Q: What surface does this antibody Fv cover on its target, a DUF424 family protein from the DPANN group?

Target sequence: MVAVADKELIGKKFKFRNTDFFVNPRFYKGRSASEKEIIVLLKSAVSMNLVGAKSVACGKSSGAISDENILMISKKVPHAQAIVMQI

Starting design: VH: EVKLEESGGGLVQPGGSMKLSCAASGFEFRLYPIDWVRQSPEKGLEWVAEIDSASLKYAIHYAESVKGRFTVSRDDSKSSVYLQMNSLRAEDTGIYYCSGSYGEYWGQGTLVTVSA VL: QVVLTQSPGIMSASPGEKVTITCSASSSVNSIYWFQQKPGTSPKLWIYSTDELDSGVPARFRGSGSGTSYSLTISRMEAEDAATYYCQQNAYYPYTFGGGTKLEIK

A: It covers two stretches, a polar turn between strands and a run from a helix through a partly hydrophobic strand into a loop. The structures are models, so every effect on binding is a prediction rather than a measurement. Numbering is sequential along each chain, and residues with no heavy-chain or light-chain label are the target's.

Q: What happens with heavy-chain D52N and light-chain N90M?

A: Heavy-chain Asp52 forms a salt bridge with Arg17, which light-chain Asn90 only grazes. Predicted binding is weaker than for the starting design, which remains the running best. The bridge becomes a hydrogen bond, while the methionine stays peripheral. Lost charge pairing is a plausible cause, though neither substitution is isolated.

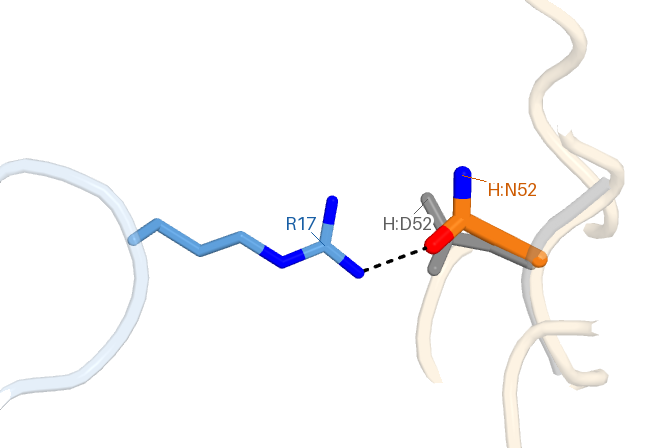
Heavy-chain D52N beside Arg17, with the old side chain gray, the new one orange and target residues blue. In every panel, a dashed line is a polar contact in that particular model; the discussion ignores those that don't recur across predictions.

Q: How about light-chain N90L with A91N?

A: Light-chain Asn90 skims Arg17, and light-chain Ala91 rests against Asn18, sharing a backbone hydrogen bond. The pair is predicted to be severely damaging. No reliable binding arrangement emerges, so crowding at the turn is only a guess.

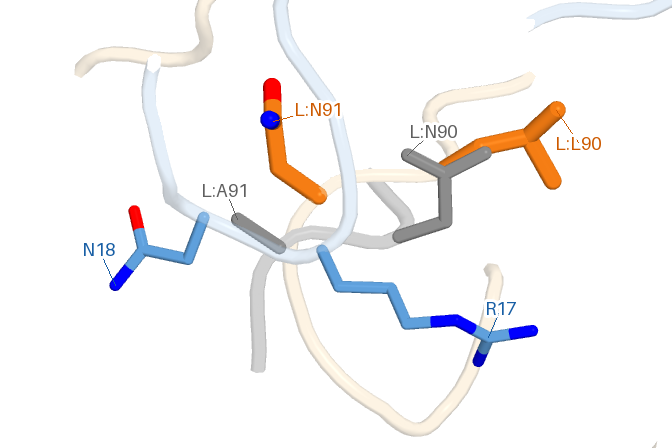
Light-chain A91N and N90L near Arg17 and Asn18.

Q: And heavy-chain Y32F and A54K with light-chain A91S?

A: Heavy-chain Tyr32 lies against Met72 and Lys75, hydrogen bonding to the latter's backbone. Heavy-chain Ala54 hardly reaches Glu68, and light-chain Ala91 holds Asn18. This variant is predicted to be advantageous and becomes the running best.

The phenylalanine keeps the packing without the hydrogen bond, the lysine meets Glu68, and the serine bonds to Arg17's backbone while still touching Asn18. Light-chain Asn30 also shifts its bonding from Lys15 to Asp20. A better fit at the turn may help, but the credit cannot be divided.

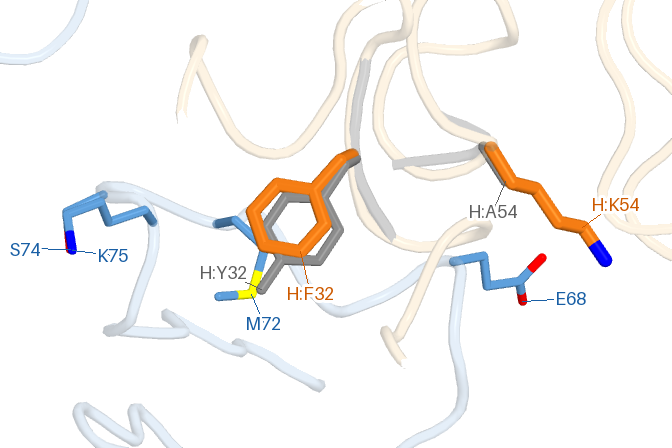
Heavy-chain Y32F and A54K with Glu68, Met72, Ser74 and Lys75.

Q: What do heavy-chain R30K, K54A and Y102F do?

A: Heavy-chain Arg30 pairs with Asp67, near the like-charged Lys60, and heavy-chain Lys54 touches Glu68. Heavy-chain Tyr102 contacts Phe16, Met72 and Ser74, and bonds to Met72's backbone. The set is predicted to be tolerated, with binding about unchanged, so the running best stands.

The lysine preserves the salt bridge, the alanine touches Glu68, and the phenylalanine keeps its packing and adds Lys75. Charge and ring seem to matter more than exact identity, although opposing effects could cancel.

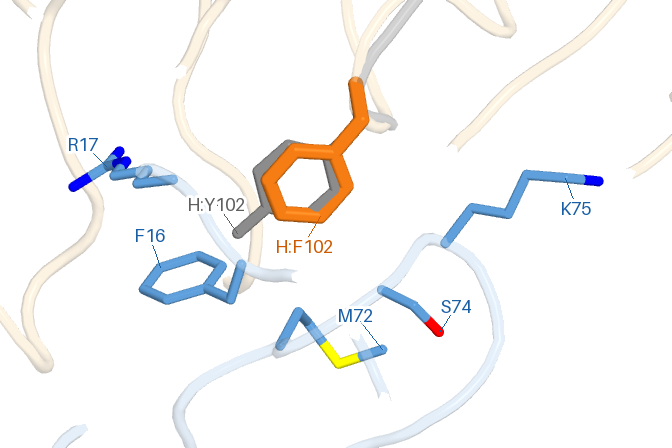
Heavy-chain Y102F among Phe16, Arg17, Met72, Ser74 and Lys75.

Q: What about heavy-chain E50D and S55A?

A: Heavy-chain Glu50 makes a salt bridge with Arg17, while heavy-chain Ser55 touches Glu68 and bonds to Ile70's backbone. Predicted binding is stronger, making this the running best. Yet the aspartate has no stable target contact, the alanine only brushes its neighbours, and light-chain Tyr95 loses its bond to Arg17. The contacts do not explain the gain.

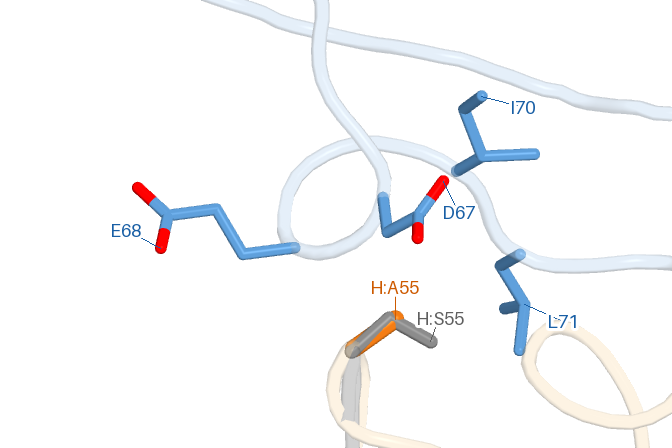
Heavy-chain S55A beside Asp67, Glu68, Ile70 and Leu71.

Q: How do heavy-chain F32G and D52G fare?

A: Heavy-chain Phe32 covers Met72 and Lys75, and heavy-chain Asp52 pairs with Arg17. Binding is predicted to be much weaker, and the complex cannot be modelled reliably. Removing both a ring and a charge probably costs contact with both stretches, and glycines may loosen the loops.

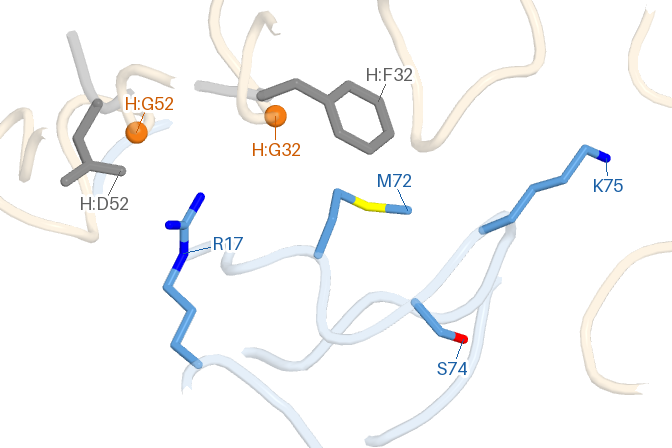
Heavy-chain F32G and D52G with Arg17, Met72, Ser74 and Lys75.

Q: What does heavy-chain D52E do alone?

A: The aspartate forms a salt bridge with Arg17. The substitution is predicted to be advantageous and joins the running best. Glutamate makes the same bridge, so the contacts show no obvious cause, but its extra methylene may allow better geometry.

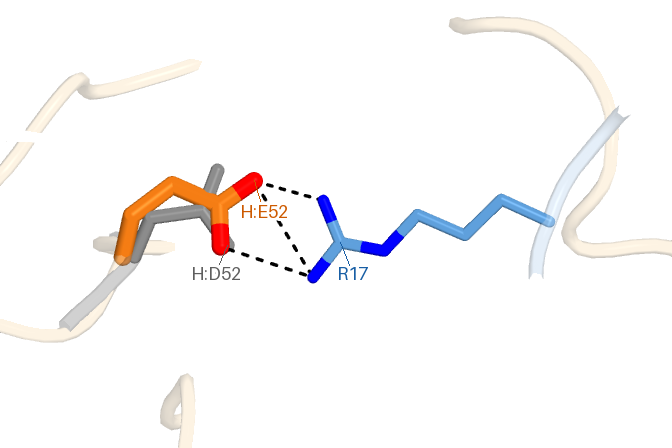
Heavy-chain D52E facing Arg17.

Q: And heavy-chain S53V with light-chain N30R and S31D?

A: Heavy-chain Ser53 grazes Ile70, and light-chain Ser31 rests on Lys15. Light-chain Asn30 touches Asn18 and hydrogen bonds to Asp20 and the backbones of Arg17 and Thr19. Together the substitutions are predicted to be highly damaging.

The arginine gains a salt bridge with Asp20 but loses the backbone bonds, the aspartate hardly meets Lys15, and the valine skims Leu71. Heavy-chain Glu104 also loses its bridge to Lys75. One new charge pair apparently cannot offset these losses.

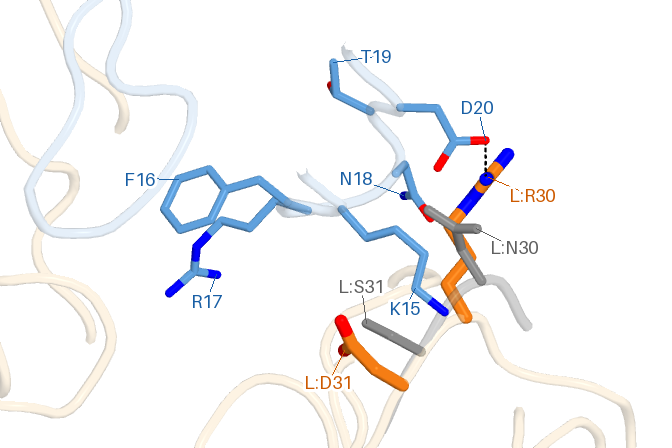
Light-chain N30R and S31D along target residues Lys15 to Asp20.

Q: What comes of light-chain Y95G?

A: The tyrosine now has only slight contact with Arg17. Glycine gives weaker predicted binding. It makes no lasting contact, and light-chain Asn30 and Ser91 lose their bonds to Asp20 and Arg17, respectively. The ring may therefore support neighbouring residues that hold the turn.

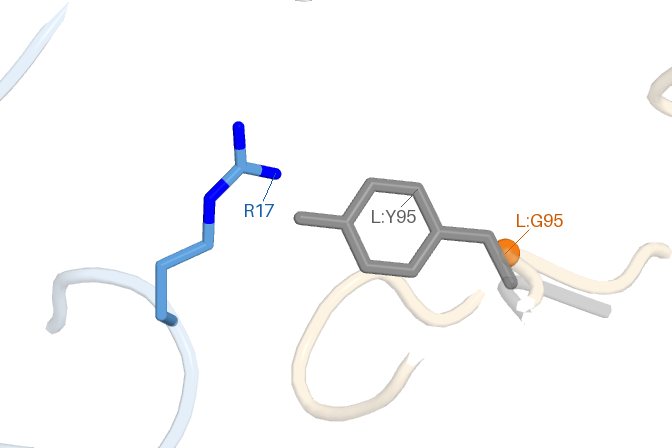
Light-chain Y95G near Arg17.

Q: How does heavy-chain L56Y compare?

A: The leucine makes a hydrophobic contact with Leu71. Predicted binding is far weaker with tyrosine, and no dependable arrangement is found. A longer, rigid ring with a polar tip may not fit where the branched side chain does.

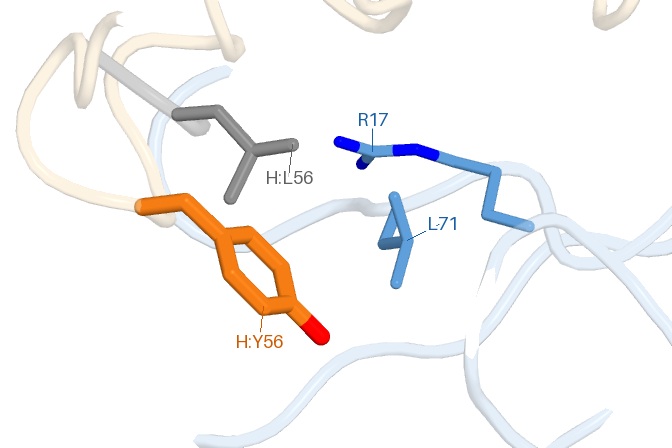
Heavy-chain L56Y with Arg17 and Leu71.

Q: What about heavy-chain E52L with light-chain Y48F and Y95K?

A: Heavy-chain Glu52 pairs with Arg17, light-chain Tyr48 lies against Lys75, and light-chain Tyr95 brushes Arg17. The combination is predicted to be severely damaging, leaving the binder's placement uncertain. Removing an acid and adding a positive charge near Arg17 could be responsible, though no substitution is isolated.

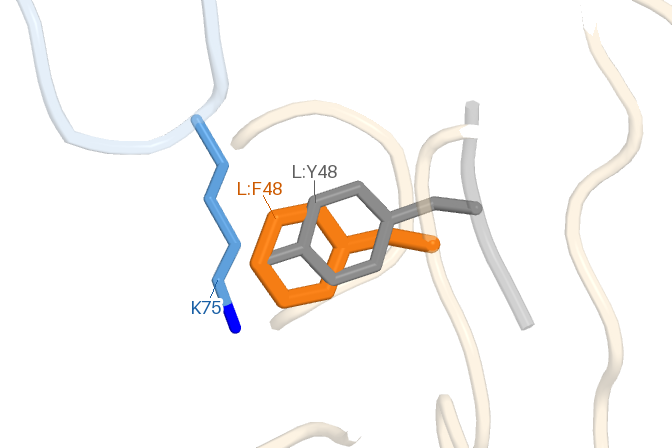
Light-chain Y48F beside Lys75.

Q: And heavy-chain R30E and Y102D with light-chain Y92G?

A: Heavy-chain Arg30 pairs with Asp67, heavy-chain Tyr102 spans Phe16, Met72 and Ser74, and light-chain Tyr92 leans on Asn18. Predicted binding is much weaker, with no trustworthy model of the complex. An acid facing Asp67 would probably be repelled, and two packing rings vanish as well.

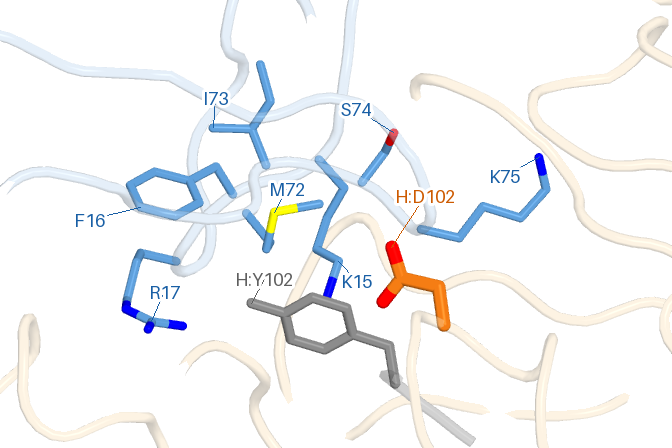
Heavy-chain Y102D between target residues Lys15 to Arg17 and Met72 to Lys75.

Q: What does light-chain N30Y do?

A: The asparagine bonds to Arg17, Thr19 and Asp20 and touches Asn18. This single substitution is predicted to be very damaging. Tyrosine keeps only the Asn18 contact, and light-chain Ser91 and Tyr92 lose hold of the turn. A compact amide, able to donate and accept hydrogen bonds, seems to suit this exposed backbone far better than a bulky ring.

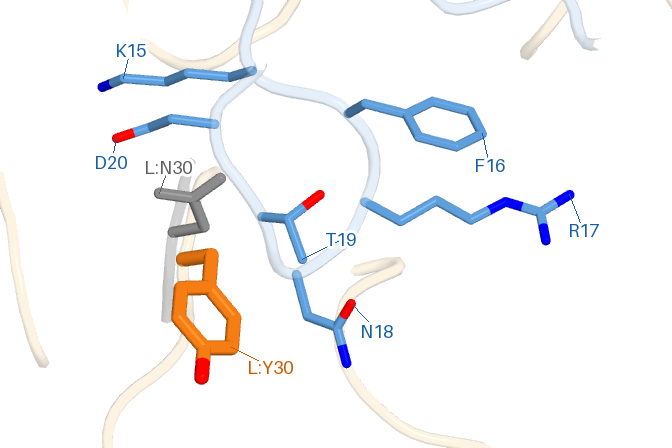
Light-chain N30Y against target residues Lys15 to Asp20.

Q: How about heavy-chain L31H?

A: The leucine nestles against Asp67, Ile70 and Met72. With histidine, predicted binding is weaker. It touches the same residues, so the contacts alone give no explanation, but a flat, polar ring may suit Ile70 and Met72 less well.

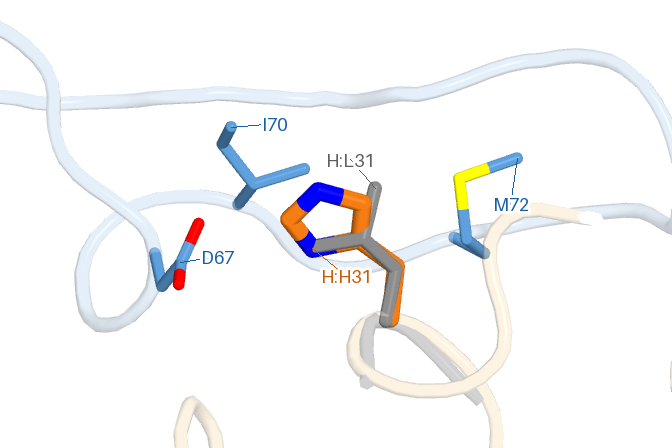
Heavy-chain L31H among Asp67, Ile70 and Met72.

Q: What happens with heavy-chain L31F and P33I plus light-chain D54S?

A: Heavy-chain Leu31 occupies that same patch, heavy-chain Pro33 grazes Arg17, and light-chain Asp54 forms a salt bridge with Lys75. The variant is predicted to be highly damaging and has no reliable placement. Extra bulk, an altered loop or the missing charge could each contribute.

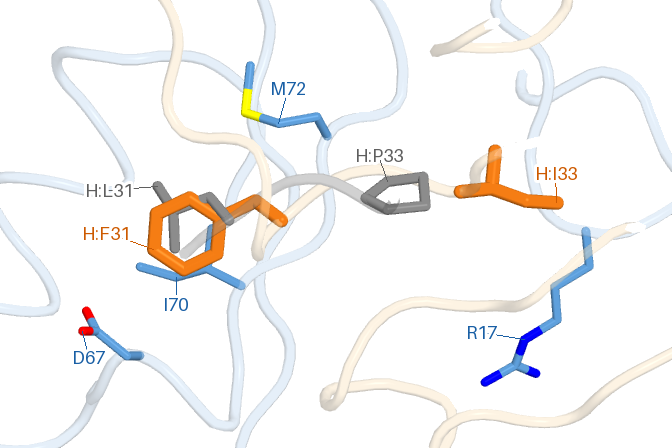
Heavy-chain L31F and P33I with Arg17, Asp67, Ile70 and Met72.

Q: And heavy-chain L31D and E104Q with light-chain N30A?

A: Heavy-chain Leu31 contacts Asp67, Ile70 and Met72, heavy-chain Glu104 pairs with Lys75, and light-chain Asn30 bonds along the turn. Binding is predicted to be far weaker, and the arrangement is unresolved. Likely costs include an acid beside Asp67, a lost salt bridge and the missing amide.

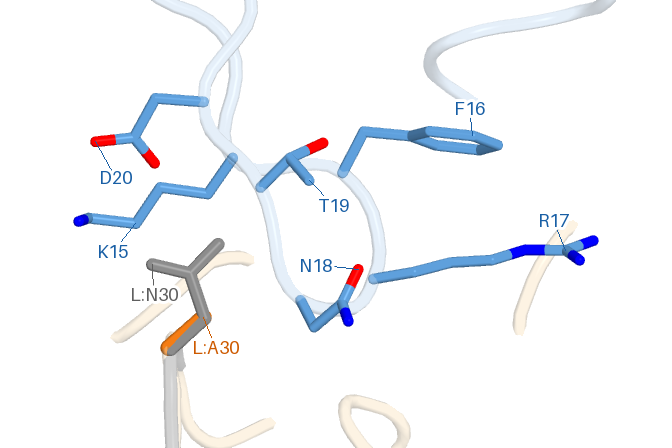
Light-chain N30A, laid onto the earlier design's pose, beside target residues Lys15 to Asp20.

Q: What about heavy-chain A55R with light-chain Y48D and Y92S?

A: Heavy-chain Ala55 lightly touches Asp67, Glu68, Ile70 and Leu71. Light-chain Tyr48 rests on Lys75, and light-chain Tyr92 on Asn18. This variant is predicted to be severely damaging.

The arginine lies along Glu68 to Leu71, the aspartate pairs with Lys75, and heavy-chain Asp50 gains a bridge to Arg17. However, the serine leaves Asn18, heavy-chain Tyr102 loses Phe16, and light-chain Leu45 loses Lys75. The lost packing may outweigh the added salt bridges.

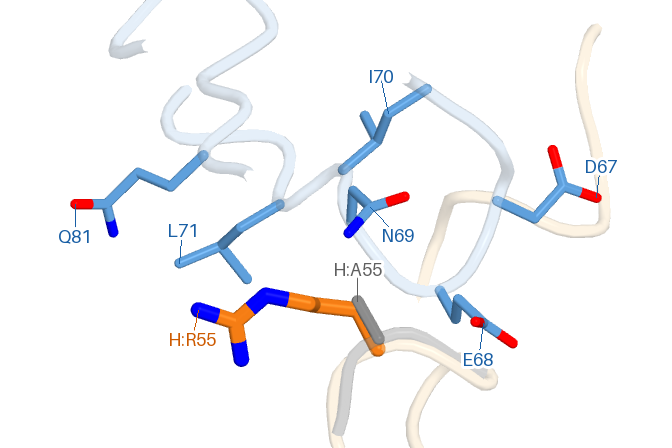
Heavy-chain A55R near target residues Asp67 to Leu71 and Gln81.

Q: Which design is best overall?

A: It carries heavy-chain Y32F, E50D, D52E, A54K and S55A with light-chain A91S. Its interface is modelled with confidence, and its predicted binding is much stronger than the starting design's.

Final design: VH: EVKLEESGGGLVQPGGSMKLSCAASGFEFRLFPIDWVRQSPEKGLEWVADIESKALKYAIHYAESVKGRFTVSRDDSKSSVYLQMNSLRAEDTGIYYCSGSYGEYWGQGTLVTVSA VL: QVVLTQSPGIMSASPGEKVTITCSASSSVNSIYWFQQKPGTSPKLWIYSTDELDSGVPARFRGSGSGTSYSLTISRMEAEDAATYYCQQNSYYPYTFGGGTKLEIK

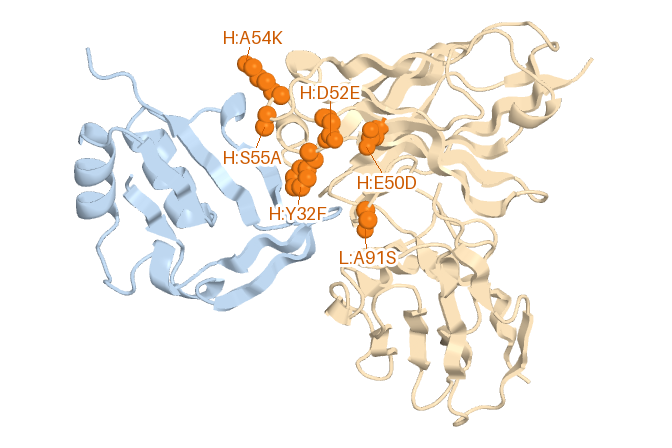
The whole final complex, with the target pale blue, the binder pale orange and side chains that differ from the start as orange spheres.

Q: What does this target want from a binder?

A: At the turn, the predictions favor an acid facing Arg17, preferably glutamate at heavy-chain 52, and the compact amide of light-chain Asn30. Light-chain Ser91 and Tyr92 add contacts there, with light-chain Tyr95 apparently in support.

Along the other stretch, they favor leucines at heavy-chain 31 and 56 against Ile70, Met72 and Leu71, and aromatic rings at heavy-chain 32 and 102, whose hydroxyls seem dispensable. Asp67 suits a positive side chain at heavy-chain 30. Heavy-chain Lys54 pairs with Glu68 in the final model, though it appears replaceable. Lys75 is held by the acids heavy-chain Glu104 and light-chain Asp54, with packing from light-chain Leu45 and Tyr48.

The predictions argue against rings in place of those leucines or light-chain Asn30, and against glycine at light-chain 95. Less directly, since these substitutions come in groups, they disfavor neutralizing the acid facing Arg17, placing acids beside Asp67, and trading packing or backbone hydrogen bonds for extra salt bridges.